# Editing a nanobody against a TfoX C-terminal domain-containing protein

The target was a TfoX C-terminal domain-containing protein from unclassified Betaproteobacteria.

Target sequence: MGCPACGLEHGLPEADIPLADVPNLGKVSAGWLQQVGLRTFADLQAMGSVRAWLLIEALGIKPSLNLLYAMEGALHGSHWLEVKRQRKTELLTQLEASREQGLI

Starting nanobody, numbered sequentially along the chain: QVQLVESGGGLVQAGDSLRLACAASGIGINPLVMGWFRQAPGKEREYIARILRATGDTYYADSVKGRYTISRDNAKNTAYLQMNSLKPEDTANYYCAAVAVLRIGPRIIGGDYWGQGTQVTVSS

Computed backbone of the complex, before any changes:
């Protein structure tokens, strides 16, 4: 639940907007997300940033960690630089745990 | 419709080898990741191994490293699990799983898919 006064979640995109129109994401990364079956912001919300990143990697692409921060920022209404500064270690731990435990 | 079909399970003695196969089928299917899990009675499902289609990279759970080898034949959309030096504690139902996308015309639909499982029983 977002805080109306702080503005964090009132900046979230509409569920049906195309991924290329989601803040923090560009045309290239939206294209990669489409190749793993995501079309809209709602699809990214359902999958989550860590799994999406790993599936892009499974395509044979070497996505940057900045993409992970960008997706996570989009999901929570934060700028990707803030995610990198505050949540890098947490997200990298989740990423490695998901690699070790499988993608299913 | 997507189907994963496992084969190769059975009853063997400790020290034996088995090779499991999992064939993935479905119109327009691209199985980006194929892998194996197992579940012994009364235990949680345990990740075993997975292989990526695009790079061929393999990953293994610590419990099976050095004894199991995963491979795939991309032309047949089939993954294989070679299990060597089997122990009674390897007794479990072995499940194939895949993360796949289906290309249906202009649409790409992603999903997780599971086989029905194949039983491996290792006697002392």
């Amino acid at each position: 639940m977002g805080c109306p006064a702080c503005g964090l979640e009132h900046g979230l995109p509409e569920a049906d907007i195309p991924l290329a129109d989601v803040p923090n994401l560009g045309k290239v990364s939206a294209g990669w997300l489409q190749q793993v079956g995501l079309r809209t912001f709602a699809d990214l919300q359902a999958m989550g940033s860590v799994r999406a990143w790993l599936l892009i990697e499974a395509l044979g692409i070497k996505p940057s960690l900045n993409l992970l921060y960008a997706m996570e920022g989009a999901l929570h209404g934060s700028h990707w630089l803030e995610v990198k500064r505050q949540r890098k270690t947490e997200l990298l731990t989740q990423l490695e745990a998901s690699r070790e435990q499988g993608l299913i | 419709q997507v189907q994963l079909v496992e084969s190769g399970g059975g009853l063997v003695q400790a020290g034996d080898s088995l090779r499991l196969a999992c064939a993935a089928s479905g119109i327009g299917i691209n199985p980006l990741v194929m892998g194996w899990f197992r579940q012994a009675p009364g235990k949680e499902r345990e990740y075993i191994a997975r292989i990526l289609r695009a790079t061929g990279d393999t990953y293994y759970a610590d419990s099976v490293k050095g004894r199991y080898t995963i491979s795939r034949d991309n032309a047949k959309n089939t993954a294989y699990l070679q299990m060597n030096s089997l122990k009674p504690e390897d007794t479990a139902n072995y499940y194939c799983a895949a993360v796949a996308v289906l290309r249906i015309g202009p649409r790409i639909i992603g999903g997780d898919y599971w086989g029905q499982g194949t039983q491996v029983t290792v006697s002392s």

Every structure and reported effect came from computational prediction of the interface, not from measurement.

## Variant 1: L52K and V99L

Combining L52K in CDR2 with V99L in CDR3 was predicted to diminish binding. The binder's L52 had rested against target A58, whereas K52 sat near target R99, where two positive charges may have repelled each other. In CDR3, valine had reached target L55, L103 and I104, but leucine kept only L55. Binder R50 and A54 also lost packing, although L32 gained a contact with target A58. Either edit could have been responsible, and the starting design remained the baseline.

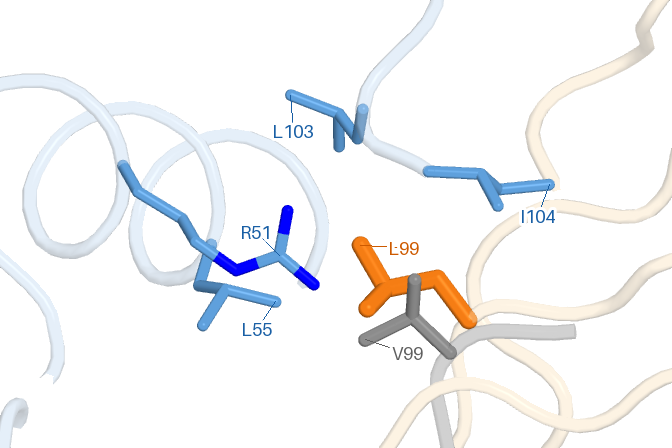
V99L beside target R51, L55, L103 and I104, with the old side chain in gray, the new one in orange and target residues in blue. Throughout, dashed lines are the polar contacts of just the one model drawn; a bond that most other predictions lack is treated as absent in the text.

## Variant 2: L52D

On its own, L52D in CDR2 ranked far worse than the baseline. Leucine had contacted target A58, but with aspartate the binder could not be placed reliably. A charged group is costly to remove from water, which may explain why it did not suit this site. The edit was dropped.

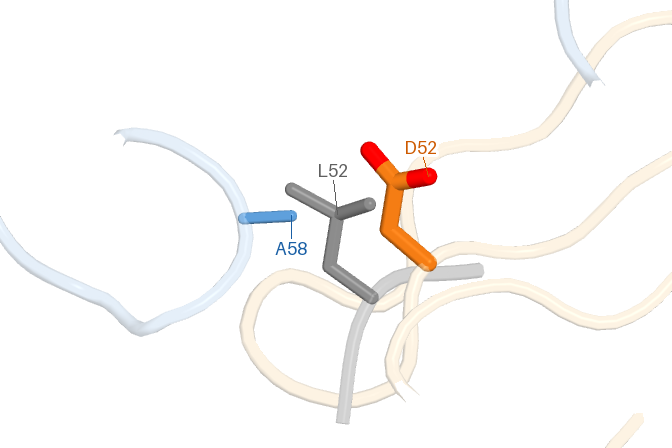
L52D shown with target A58.

## Variant 3: R50V and V99L

Pairing R50V in CDR2 with V99L in CDR3 was predicted to be strongly deleterious. Binder R50 had hydrogen-bonded to the backbone of target R99 and packed against that residue and G102. A valine side chain is too short to reach as far and cannot form the bond. That loss was a plausible cause, but the variant had no dependable pose and also altered the side chain facing target L55, L103 and I104. Neither edit was kept.

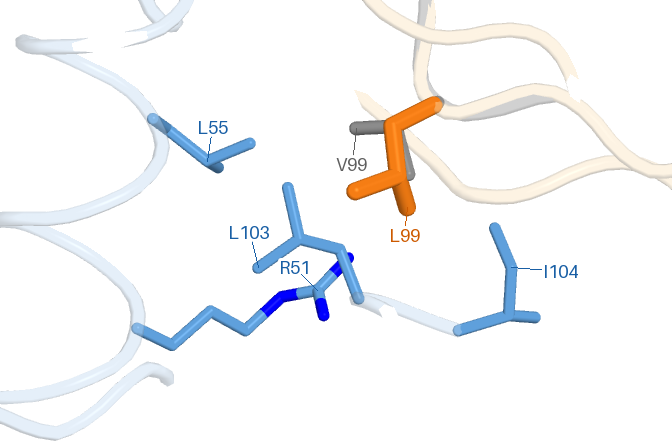
V99L laid onto the baseline pose, with target R51, L55, L103 and I104.

## Variant 4: L32Y

The CDR1 edit L32Y was predicted to diminish binding sharply. Binder L32 had made a hydrophobic contact with target L59, and no convincing complex emerged with tyrosine. Its larger, rigid ring may have fitted poorly in the space that leucine occupied. The baseline was unchanged.

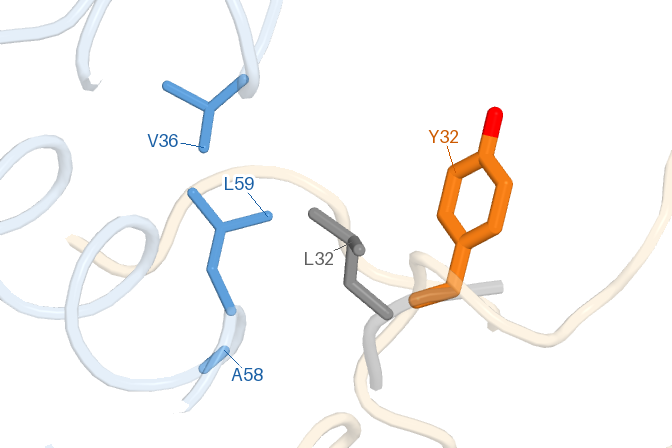
L32Y overlaid on the baseline pose beside target V36, A58 and L59.

## Variant 5: A97I and R107Y

Two CDR3 edits, A97I and R107Y, together ranked far worse and were discarded. Binder A97 had packed against target I104, while binder R107 had been close to the like-charged target R39. Tyrosine would remove that repulsion, but isoleucine might crowd a site that had held only a methyl group. The pose was uncertain, and the two effects could not be separated.

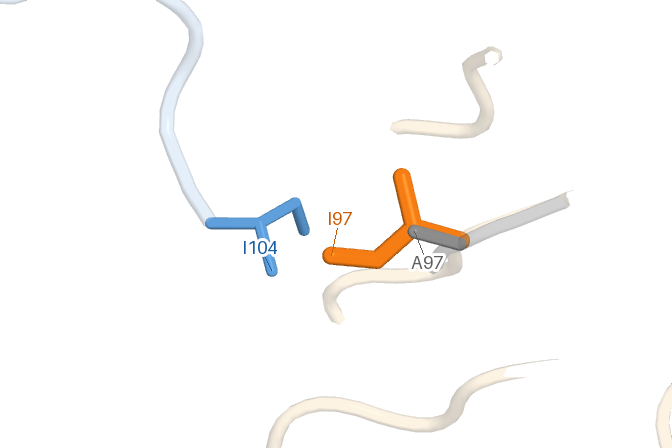
A97I laid onto the baseline pose next to target I104.

## Variant 6: L32H

L32H in CDR1 was predicted to be highly deleterious. It replaced the leucine touching target L59 with a flat, polar ring and left the binder without a reliable placement. Together with L32Y, this suggested that the site favored leucine's shape and nonpolar character, so leucine stayed.

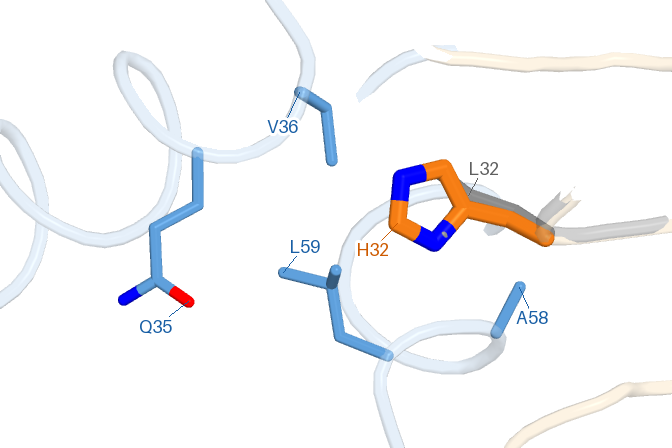
L32H overlaid on the baseline pose with target Q35, V36, A58 and L59.

## Variant 7: A54R

A54R in CDR2 was predicted to boost binding. Alanine had simply packed against target L59; arginine kept that contact and added a hydrogen bond to the same residue's backbone. Arginine can do both because its hydrogen-bond donors sit at the end of a long hydrocarbon stem.

The pose also shifted, so the benefit may have extended beyond that bond. Binder L32 moved from target L59 to V36, binder V33 and A97 gained contacts with target A58 and L103 respectively, and binder Y47 lost its packing against target E100 and Q101. This variant became the baseline.

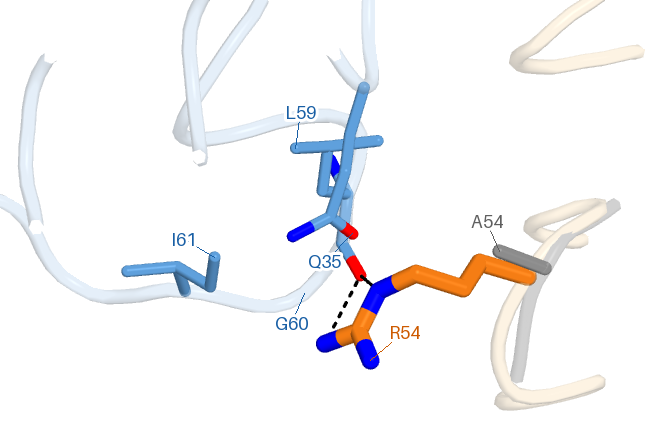
A54R with target Q35, L59, G60 and I61, the old binder laid onto the new pose.

## Variant 8: I108R and G110N

The CDR3 pair I108R and G110N was predicted to be beneficial. In the baseline, binder I108 had lain against target L38, D43 and M47, and the backbone of binder G110 had hydrogen-bonded to target R51. Afterward, R108 packed against target Q35, and N110 hydrogen-bonded to the backbone of target V36. Polar side chains may have suited this helix end, where backbone groups can be available for bonding, though neither edit was tested alone.

The pose moved again. Binder L32 left target V36 for A58 and L59, and binder Y47 regained target E100. Meanwhile, binder V33 lost target A58, and R54 lost its hydrogen bond. Both edits joined A54R in the baseline.

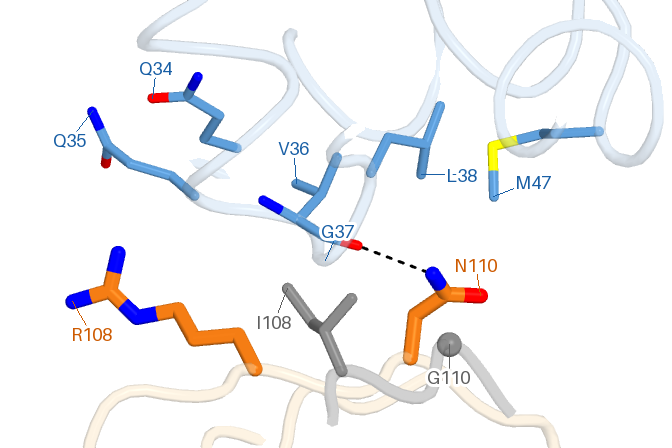
I108R and G110N with target Q34, Q35, V36, G37, L38 and M47, the old binder laid onto the new pose.

## Variant 9: L32F and D112G

With L32F in CDR1 and D112G in CDR3, the design ranked far worse than the new baseline. Binder L32 had contacted target A58 and L59, and binder D112 had formed a salt bridge with target R51. Glycine cannot supply that charge, and phenylalanine brought another ring to position 32. Either could explain why no trustworthy pose was found, and both were rejected.

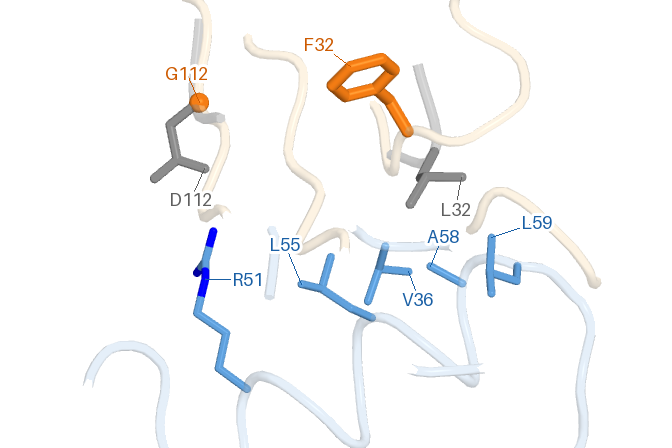
L32F and D112G laid onto the baseline pose, with target V36, R51, L55, A58 and L59.

## Variant 10: G35H and R108E

G35H in CDR1 plus R108E in CDR3 was predicted to diminish binding greatly. Binder G35 had only grazed target L103, and binder R108 had leaned on target Q35. Histidine may have needed more room than was available, or the charge reversal may have been unfavorable. The modelled complex was too uncertain to tell, and the baseline stood.

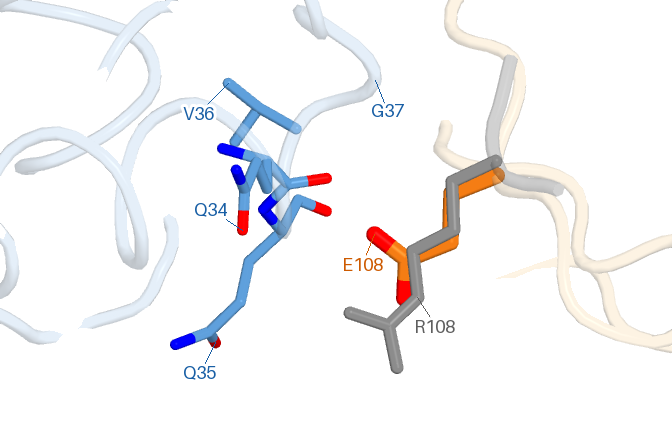
R108E overlaid on the baseline pose beside target Q34, Q35, V36 and G37.

## Variant 11: L52N and Y59Q

The CDR2 edits L52N and Y59Q together ranked better. Where leucine had packed against target A58, N52 hydrogen-bonded to its backbone. Binder Y59 had contacted target E100, whereas Q59 only brushed target R99. Nearby, binder R50 gained hydrogen bonds to the backbones of target R99 and G102, along with packing against R99. Binder Y47 lost a hydrogen bond to the backbone of target G102, and binder R54 no longer packed against target L59.

Compared with lysine and aspartate, asparagine suggested that position 52 could accept a polar group if it was uncharged, although Y59Q may have contributed to the gain. Both edits entered the baseline.

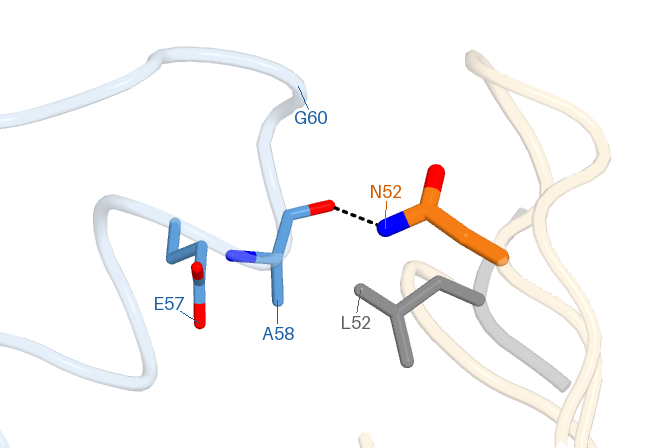
L52N shown with target E57, A58 and G60.

## Variant 12: L32R and A97V

Introducing L32R in CDR1 and A97V in CDR3 was predicted to be severely deleterious. Binder L32 had covered target A58 and L59, while binder A97 had made only glancing contact with target L103. No reliable pose resulted. Arginine may have put a charge against a nonpolar patch, and valine may have added unwelcome bulk. Neither was carried forward.

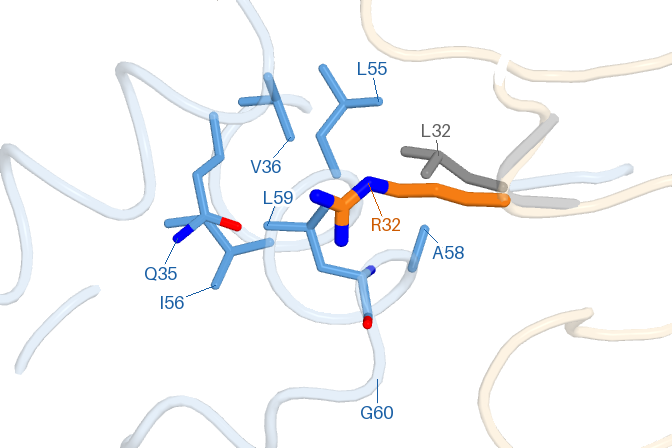
L32R laid onto the baseline pose, with target Q35, V36, L55, I56, A58, L59 and G60.

## Variant 13: R50W and D112E

The variant carrying R50W in CDR2 and D112E in CDR3 ranked far worse. Binder R50 had hydrogen-bonded to the backbones of target R99 and G102 and packed against R99 and L103, an arrangement tryptophan was unlikely to reproduce. Glutamate kept the charge that had paired with target R51, but its extra length could have disturbed the salt bridge. With the binder's placement unresolved, neither explanation could be confirmed. Both edits were set aside.

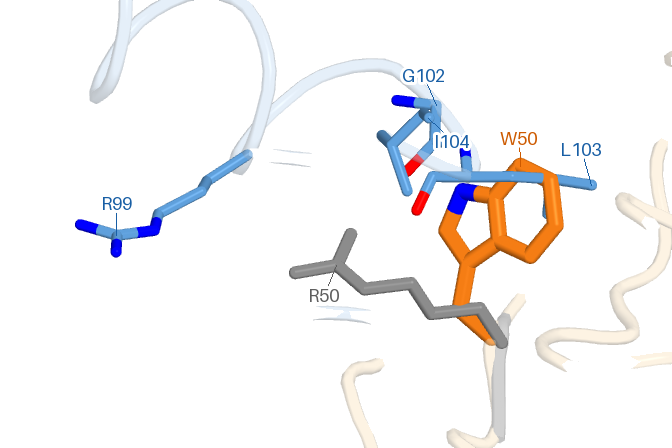
R50W overlaid on the baseline pose with target R99, G102, L103 and I104.

## Variant 14: V101D

The single CDR3 edit V101D was predicted to diminish binding substantially. Valine had packed against target V36, whereas aspartate only skimmed target Q35, V36 and G37. Binder L32 also lost target A58 and L59, and binder N110 lost its hydrogen bond to target V36, although binder R108 gained a contact with target G37. Putting a charge at a hydrophobic contact appeared to loosen the surrounding interface, and valine was retained.

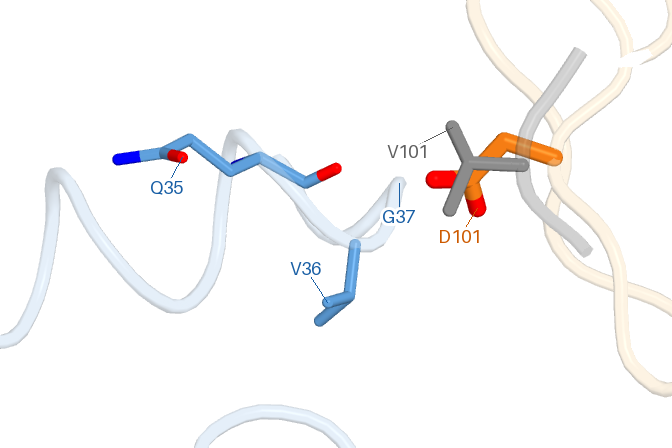
V101D beside target Q35, V36 and G37.

## Variant 15: L32Y and V99N

L32Y in CDR1 combined with V99N in CDR3 was predicted to be strongly deleterious. Both binder positions had made nonpolar contacts, L32 with target A58 and L59, and V99 with target L103 and I104. The variant gave no credible pose. Because L32Y alone had been very unfavorable in the starting design, this result said little about V99N itself. The baseline was kept.

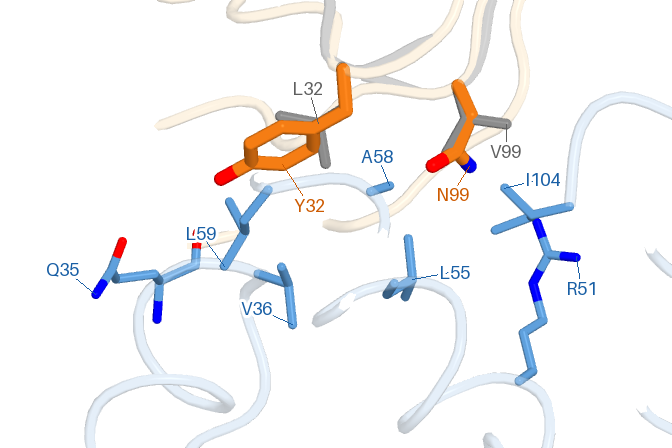
L32Y and V99N laid onto the baseline pose, with target Q35, V36, R51, L55, A58, L59 and I104.

## Variant 16: L32D and G35D

Together, the CDR1 edits L32D and G35D ranked far worse. Binder L32 had sat against target A58 and L59, and binder G35 just within reach of target L103. These nonpolar side chains offered no partner for a negative charge, which may explain why the binder could not be positioned with confidence. Neither edit was adopted.

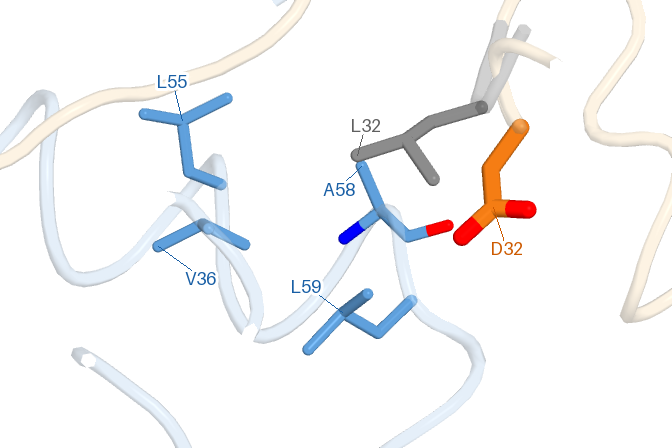
L32D overlaid on the baseline pose beside target V36, L55, A58 and L59.

## The design with L52N, A54R, Y59Q, I108R and G110N

The best design overall was variant 11, which carried these five edits. It ranked far better than the starting nanobody, and its interface was predicted with confidence.

Final sequence: QVQLVESGGGLVQAGDSLRLACAASGIGINPLVMGWFRQAPGKEREYIARINRRTGDTQYADSVKGRYTISRDNAKNTAYLQMNSLKPEDTANYYCAAVAVLRIGPRRINGDYWGQGTQVTVSS

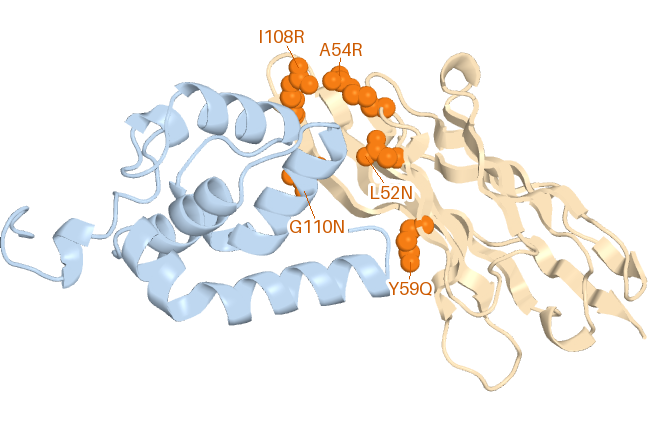
The whole final complex, with the target in pale blue, the binder in pale orange and side chains that differ from the start as orange spheres.

## What the predictions favored against this target

The predictions favored modestly sized aliphatic side chains against the target's nonpolar patches: binder L32 on target A58 and L59, binder V101 on target V36, and binder V99 on target L103 and I104. Binder V33 and the framework residue F37 added packing against target L103, while framework Y47 lay against target Q101 and G102.

Around this packing, they favored side chains that could hydrogen-bond to the target's backbone: binder R50 to target R99 and G102, binder N52 to target A58, and binder N110 to target V36. Binder D112 supplied the negative charge for target R51, and binder R108 lay along target Q35. Arginine at binder position 54 was the only gain isolated by a single edit, although its original contacts did not persist.

The clearest things to avoid, each shown by single edits, were tyrosine or histidine at binder position 32 and aspartate at 52 or 101. Paired edits argued less directly against replacing R50, V99 or D112, enlarging G35 or A97, or making position 108 acidic. Every variant that replaced binder L32 ranked far worse, so the predictions consistently favored keeping that leucine.